# Side-chain swaps in a minibinder against the phosphatase KdsC

The target is 3-deoxy-D-manno-octulosonate 8-phosphate phosphatase (KdsC), an enzyme that helps make a sugar of bacterial lipopolysaccharide. The site spans strands, loops and helices, and mixes nonpolar surface with charged side chains. An 83-residue minibinder meets it with two helices.

Target sequence: MIKLILLDVDGTLTDGGIYRGNDGIELKKFNVKDGYAIVYAQKIGINFGIITGRKSELVKIRAEELKMKYIYQGISEKTLVLKEIIKITSLKKEEIAYMGDDLNDLNIMKEVGLKGAPKDAAREIKETADFISSKKGGYGAVREFIEFIIKKENKWEEFLKNVK

Starting binder sequence: SIIEIIIKFIEEDIEELIELIDELKETKKKLEEIKKRNPDDEEDKKIKRRYEYEIRMLKEMIVFALEELKSLFEKLIRVIRKS

Predicted structure:
């Protein structure tokens, strides 16, 4: 049973776009349906984390708003973070899911129990994935992955009951 | 420009909100249809209960989307004032 969902940020939780103003201000567009699903899946015992190569205050704020338990930014080798998370949580790799979109996600995807990809992920990522979303990154792909996991584990009714 | 980008984000969130509202309307329609059937049927009772939960979920998602739109409008106002 999946107890932890780890997510890439750019191209998975976002559309991967680089949005900068003339004054150097940065924007990232997150999806509201993804955010809702993350918050409410935690009510049935699924924890969340991000692992991303970039550093962004926007990402930290979003992850905190969504009550994510693991926030790792500036990571060049995602598998090292996965090893640390396994050590901290004592979870088995079969209890961990990951969704990513690009080639820097390949190694960590090979080390988790369930692998998801957005519709617009790189070919090599989709070839590795157990689940390919019908939605692009930043447009509900993460929500679809969460719903797939909850339904696959026969917990959809429990999830619905915890909505207030 | 940054203003144009924020407006694009607002437009996308409005599209998501419209989809949620349409889903809510469709689910309410399905609930009314199941209510017209035999109230003692156990399968119909399960279906009715499922639609009731989904309606609550969709309402909460609409509120969540509205709060995110509010945040984007506040950011747009701040950017305009500083331009």
């Amino acid at each position: 049973m999946i107890k932890l969902i780890l997510l890439d940020v750019d191209g998975t939780l976002t559309d991967g776009g680089i949005y900068r103003g003339n004054d150097g201000i940065e924007l990232k567009k997150f999806n509201v349906k993804d955010g809702y699903a993350i918050v409410y899946a935690q009510k049935i015992g699924i924890n969340f984390g991000i692992i991303t190569g970039r550093k962004s205050e926007l990402v930290k704020i979003r992850a905190e708003e969504l009550k994510m338990k693991y926030i790792y930014q500036g990571i060049s080798e995602k598998t090292l973070v996965l090893k640390e998370i396994i050590k901290i949580t004592s979870l088995k790799k079969e209890e961990i899911a990951y969704m990513g979109d690009d080639l820097n996600d390949l190694n960590i995807m090979k080390e988790v129990g369930l692998k998801g990809a957005p519709k617009d992920a790189a070919r090599e990522i989709k070839e590795t994935a157990d689940f390919i979303s019908s939605k692009k990154g930043g447009y509900g792909a993460v929500r679809e992955f969460i719903e797939f996991i909850i339904k696959k584990e026969n917990k959809w009714e429990e999830f619905l009951k915890n909505v207030k | 420009s940054i203003i144009e980008i924020i407006i694009k984000f607002i437009e996308e969130d409005i599209e998501e909100l419209i989809e949620l509202i349409d889903e809510l309307k469709e689910t309410k329609k399905k609930l009314e249809e199941i209510k017209k059937r035999n109230p003692d049927d156990e399968e119909d009772k399960k279906i009715k209960r499922r639609y009731e939960y989904e309606i609550r979920m969709l309402k909460e998602m609409i509120v969540f989307a509205l709060e995110e739109l509010k945040s984007l409008f506040e950011k747009l106002i701040r950017v305009i004032r500083k331009s």

All structures and outcomes here are computed rather than measured, and real binding may differ.

At the start, binder helix 1 runs from target strand residues Y19 and L27 toward target K29 and K33. Helix 2 lies across target V32 and Y36 and reaches the target's C-terminal end. Each round alters the reference, meaning the best design up to that point, and is compared with it. Swaps always refer to binder residues.

## Round 1: I2L/D13P/L20N/E60A

With I2L/D13P/L20N/E60A in place, the binder is predicted to underperform the reference by a wide margin. In the reference, binder I2 rests against target G21, I25 and L27, and binder D13 forms a salt bridge with target K29. Binder L20 touches target K33, while binder E60 lies against target Y36, V163 and K164.

The variant cannot be placed reliably on the target. Proline removes the charge at position 13 and probably distorts helix 1, but no single swap can be blamed. The starting design remains the reference.

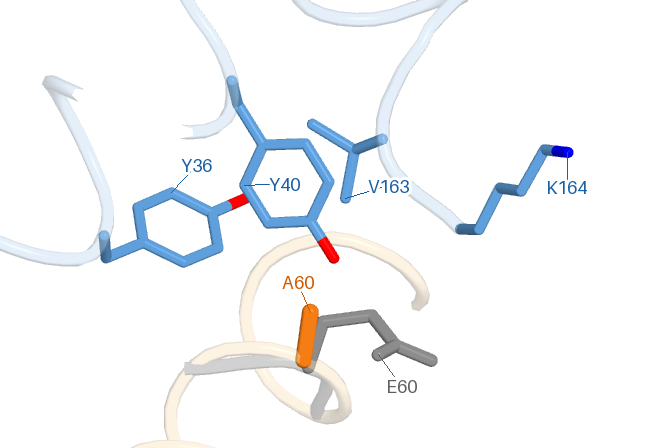
Binder swap E60A is shown with the old side chain in gray, the new one in orange, and target Y36, Y40, V163 and K164 in blue. These views use one predicted model apiece and draw its polar contacts as dashes; a bond that most other predictions lack is treated as absent in the text.

## Round 2: F9I

Set against the reference, F9I gives worse predicted binding. Binder F9, on helix 1, spreads its ring over target Y19, L27, K28 and K29. The variant's position is too uncertain to assign new contacts. Isoleucine is also hydrophobic, but it is shorter and branches near the backbone, so it may cover this patch poorly. The swap is dropped.

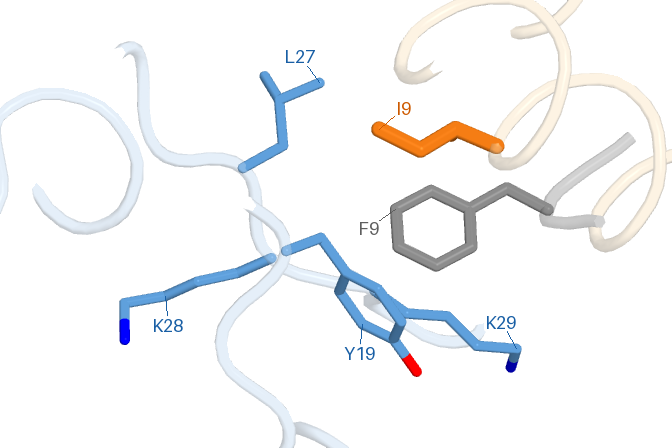
Binder swap F9I is shown with target Y19, L27, K28 and K29.

## Round 3: F64L

The modelled grip of the F64L variant neither tightens nor loosens appreciably. On helix 2, binder F64 contacts target V32, G35 and Y36, of which leucine keeps only Y36. Elsewhere, binder I2, I6 and E60 lose touch with target I25, L27 and V163, respectively. These losses carry no evident cost, which suggests that a smaller nonpolar side chain suffices at position 64. The reference is unchanged.

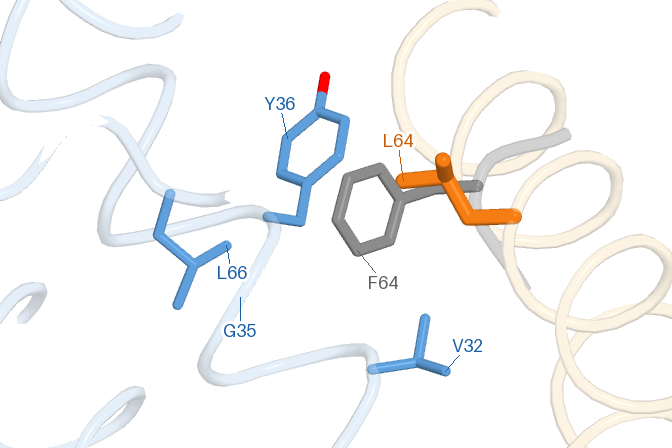
Binder swap F64L is shown with target V32, G35, Y36 and L66.

## Round 4: F9M

The F9M variant's computed affinity is lower than that of the reference. No dependable bound arrangement emerges to show whether methionine reaches target Y19, L27, K28 and K29 as phenylalanine does. Methionine is longer than isoleucine and unbranched, so the shortfall they share may be the lack of a flat, rigid ring. Binder F9 stays.

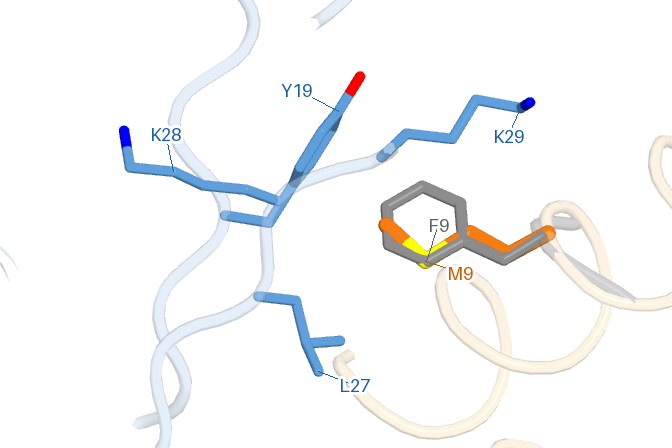
Binder swap F9M is shown beside target Y19, L27, K28 and K29.

## Round 5: F9Y

Predicted affinity after F9Y stands below that of the reference. Tyrosine keeps the ring that covers the patch around target Y19 and L27, yet this variant's placement is also unresolved. Its hydroxyl may crowd the site or be costly to bury. Together, the swaps at binder position 9 suggest a preference for both the shape and the nonpolar tip of phenylalanine, which is retained.

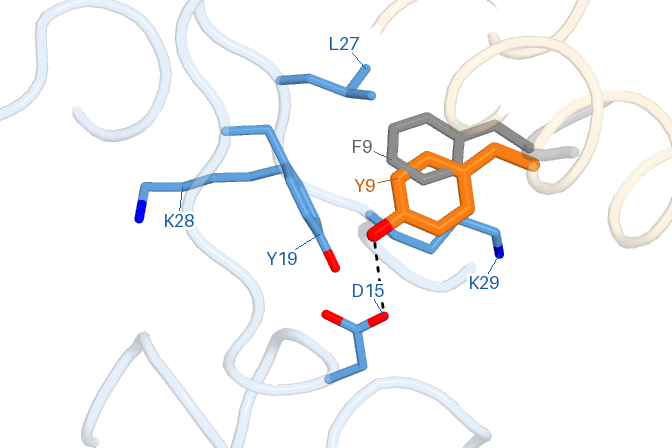
Binder swap F9Y is shown with target D15, Y19, L27, K28 and K29.

## Round 6: E16F

E16F is predicted to be strongly detrimental to binding. Binder E16, on helix 1, hydrogen-bonds to target N31 and lies along target K33, forming a salt bridge with it. Phenylalanine can make neither polar interaction, and its bulky ring may fit badly here. Without a trustworthy structure of the complex, these explanations cannot be separated. The swap is discarded.

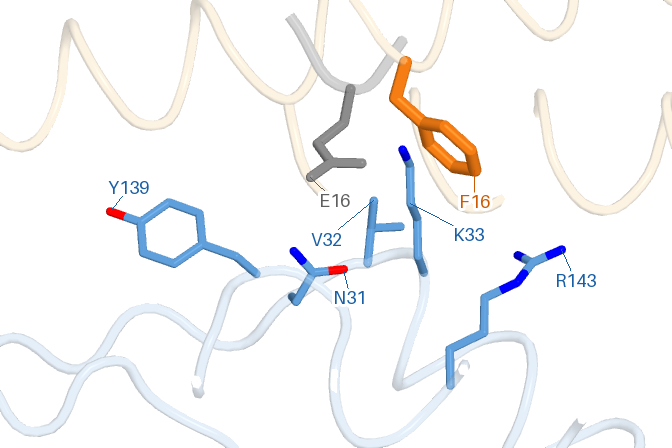
Binder swap E16F is shown with target N31, V32, K33, Y139 and R143.

## Round 7: E15D

With E15D in place, the binder is expected to roughly match the reference. Neither acid at this helix 1 position makes lasting contact with the target, so shortening the side chain while keeping its charge plausibly matters little. Binder I6 loses contact with target L27, again without apparent penalty. The swap is not adopted.

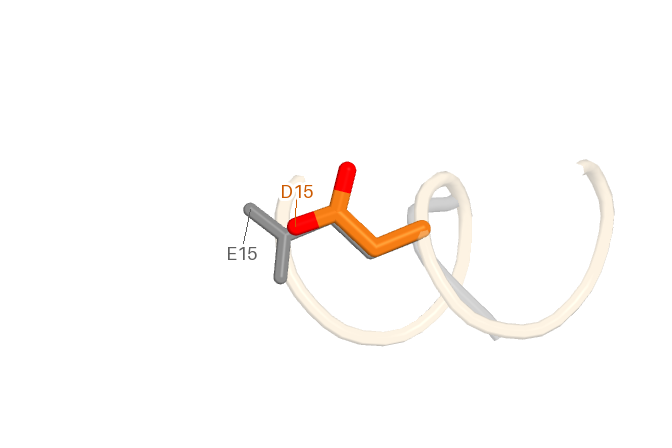
Binder swap E15D is shown with no target residue near enough to draw.

## Round 8: S71K

Compared with the reference, S71K gives better predicted binding. Binder S71, on helix 2, has no stable partner on the target, whereas lysine forms a salt bridge with target E65. The long, positive side chain probably helps by reaching an acid that serine cannot. The S71K design becomes the reference.

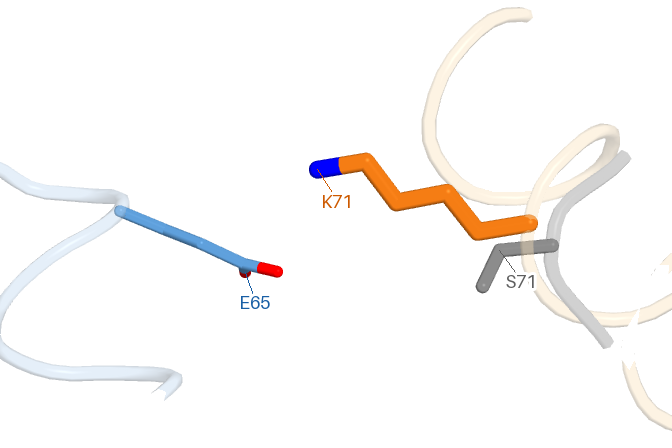
Binder swap S71K is shown with target E65.

## Round 9: A65E

The predicted grip of the A65E variant is essentially unchanged. Binder A65, on helix 2, only grazes target V32, and glutamate makes fuller contact with it. Binder E54 gains contact with target L160, and binder E60 gains hydrogen bonds to target Y36 and Y40. Meanwhile, binder E16 no longer rests against target V32 and K33, and binder E60 parts from target V163. Gains and losses may cancel, and alanine is kept.

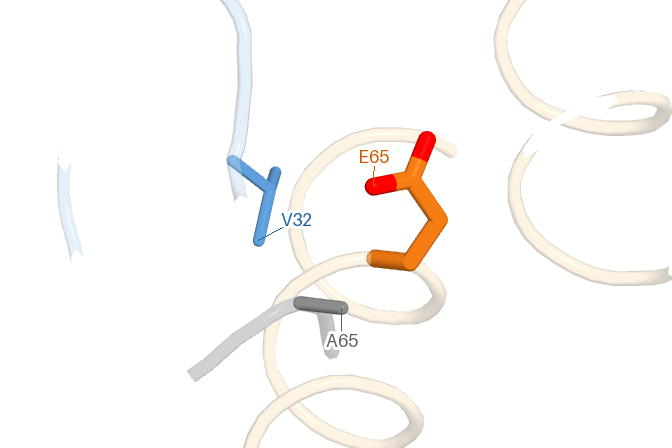
Binder swap A65E is shown with target V32.

## Round 10: E12D

The E12D variant's computed affinity is about the same as that of the reference. Both acids at this helix 1 position merely brush target K29 and Y139, consistent with a peripheral role. Binder E54 gains contact with target L160, to no visible benefit. The reference still carries S71K alone.

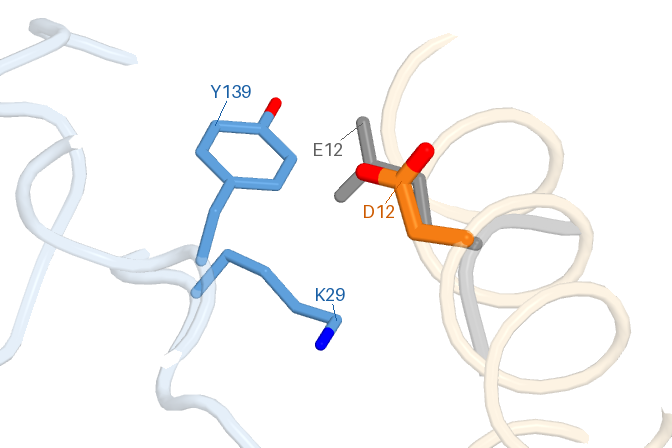
Binder swap E12D is shown with target K29 and Y139.

## Round 11: F64M

Modelled affinity after F64M stands above that of the reference. In this reference, binder F64 touches target G35, Y36 and V39, while methionine keeps only Y36. Binder E23 gains a salt bridge with target K33, but binder F9 loses contact with target K28, and binder E16 with target V32 and K33.

The contacts do not readily explain the gain. Flexible methionine may settle against target Y36 more comfortably than leucine does in round 3, or the new salt bridge may contribute. F64M/S71K becomes the reference.

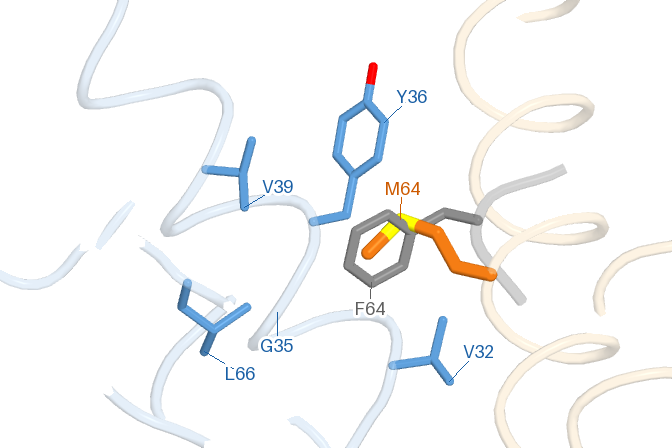
Binder swap F64M is shown with target V32, G35, Y36, V39 and L66.

## Round 12: Y53W

Y53W is predicted to be largely inconsequential for binding. Binder Y53, on helix 2, leans on target L160 and K161. Tryptophan keeps both and extends to target E157, while binder M57 gains contact with target L160. The added coverage brings no clear advantage, suggesting that either aromatic ring serves. Tyrosine is retained.

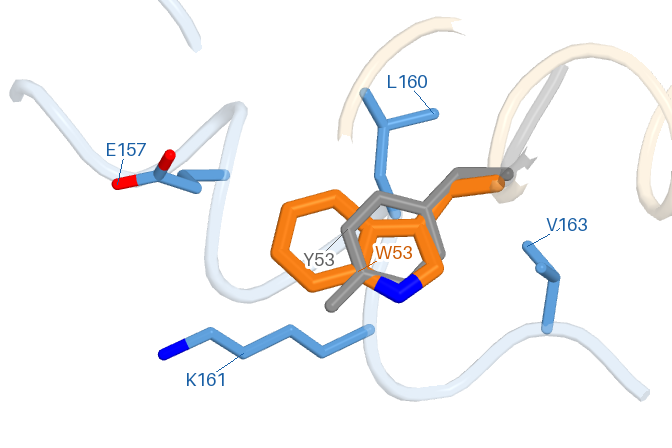
Binder swap Y53W is shown with target E157, L160, K161 and V163.

## Round 13: E16I/M57F/M61E/M64F

With E16I/M57F/M61E/M64F in place, the binder is predicted to outbind the reference. On helix 1, E16I trades a hydrogen bond to target N31 for nonpolar contact with target K33. On helix 2, M57F keeps contact with target Y36 and V163, adds target F159 and L160, and makes a backbone hydrogen bond to target Y36. M61E stays against target Y36, leaves target K33 and forms a salt bridge with target R143. M64F restores the original ring, which meets target V32 and G35 as well as Y36.

Elsewhere, binder Y53 and E60 gain contact with target E157 and V163, respectively. Binder E23 loses its salt bridge with target K33, and binder E12 and R56 draw away from target Y139 and K164.

Broader aromatic packing and the new charge pair are plausible contributors, but no swap is isolated. The result does show that binder position 16 need not be acidic in this setting, hinting that ring shape or bulk matters in round 6. This variant, which retains S71K, becomes the reference.

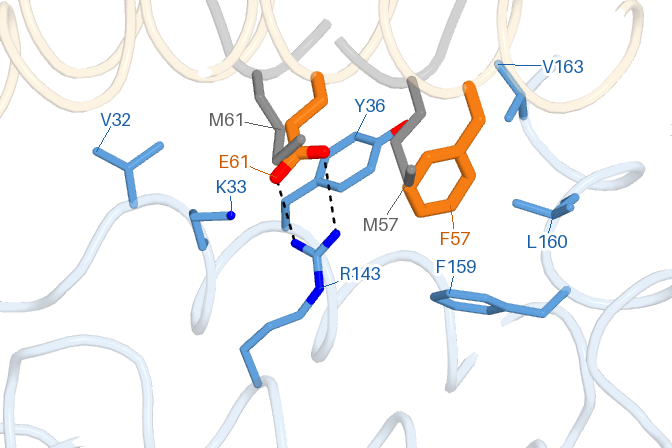
Binder swaps M57F/M61E are shown with target V32, K33, Y36, R143, F159, L160 and V163.

## Round 14: F9M/E12T/R50Y/E61K

Against the reference, F9M/E12T/R50Y/E61K gives far worse predicted binding. The variant has no reliable docked position, so only the old contacts offer guidance. Binder E12 skims target K29 and Y139, and binder R50 scarcely reaches target E157.

The other swaps are likelier causes, although their shares are unknown. F9M, unfavorable alone in round 4, takes the ring away from the patch around target Y19 and L27. E61K replaces the acidic partner of target R143 with a potentially repulsive positive charge. None of the swaps is kept.

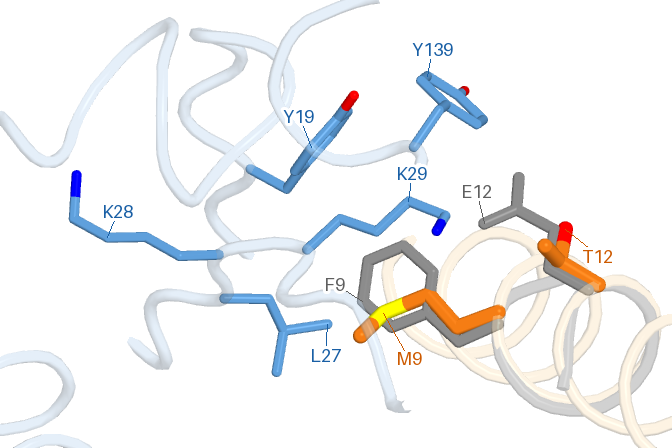
Binder swaps F9M/E12T are shown with target Y19, L27, K28, K29 and Y139.

## Round 15: I2W/I5M/Y53G/E60W

The modelled grip of the I2W/I5M/Y53G/E60W variant loosens. On helix 1, I2W keeps contact with target G21 and L27 and adds target R20, I25 and E26, while I5M preserves contact with target Y19 and L27. On helix 2, Y53G gives up target E157 and K161, leaving only faint contact with target L160. E60W stays on target Y36 but exchanges target V163 for K164, hydrogen-bonding to that residue's backbone. Binder F57 also gains contact with target R143.

The new contacts do not yield a better design. Glycine removes an aromatic side chain and tends to destabilize helices, so Y53G is a plausible but unproven cause. The reference is unchanged.

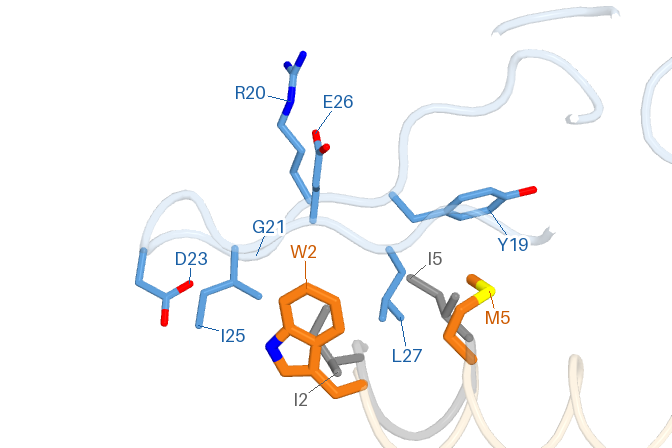
Binder swaps I2W/I5M are shown with target Y19, R20, G21, D23, I25, E26 and L27.

## Final design and interface preferences

The best design overall comes from round 13. It differs from the start by E16I/M57F/M61E/S71K, with position 64 back at phenylalanine. Its predicted binding is far better than that of the starting design, and its interface is modelled with confidence.

Final binder sequence: SIIEIIIKFIEEDIEILIELIDELKETKKKLEEIKKRNPDDEEDKKIKRRYEYEIRFLKEEIVFALEELKKLFEKLIRVIRKS

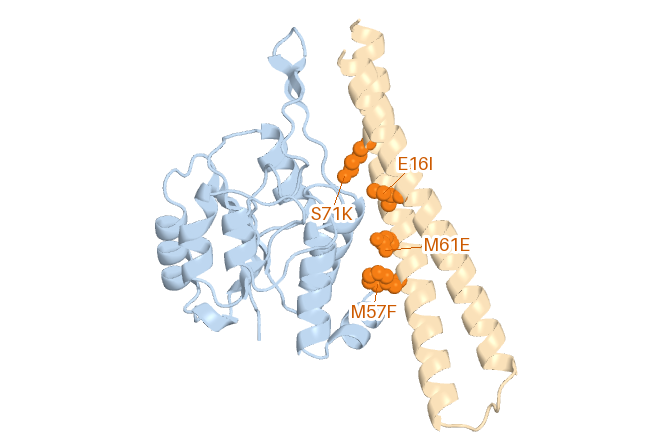
The whole final complex is shown with the target in pale blue, the binder in pale orange, and side chains that differ from the start as orange spheres.

On helix 1, the predictions favor nonpolar side chains over the target's strands, with binder I2 and I5 alongside F9. Phenylalanine at position 9 is the clearest preference. On helix 2, they favor hydrophobic residues around target Y36 and the target's C-terminal helix: phenylalanine or methionine at binder position 64, an aromatic ring at 53, and phenylalanine at 57.

Complementary charges complete the interface. Binder D13, E61 and E68 pair with target K29, R143 and R62, respectively, and binder K71 pairs with target E65. Among the retained changes, only S71K is supported by a single swap, while E16I, M57F and M61E are supported as part of a group.

The predictions disfavor isoleucine, methionine or tyrosine at binder position 9 and phenylalanine at 16. More tentatively, the combined swaps argue against proline or glycine within the binding helices and against a positive charge facing target R143. Added contacts alone are a poor guide to predicted affinity.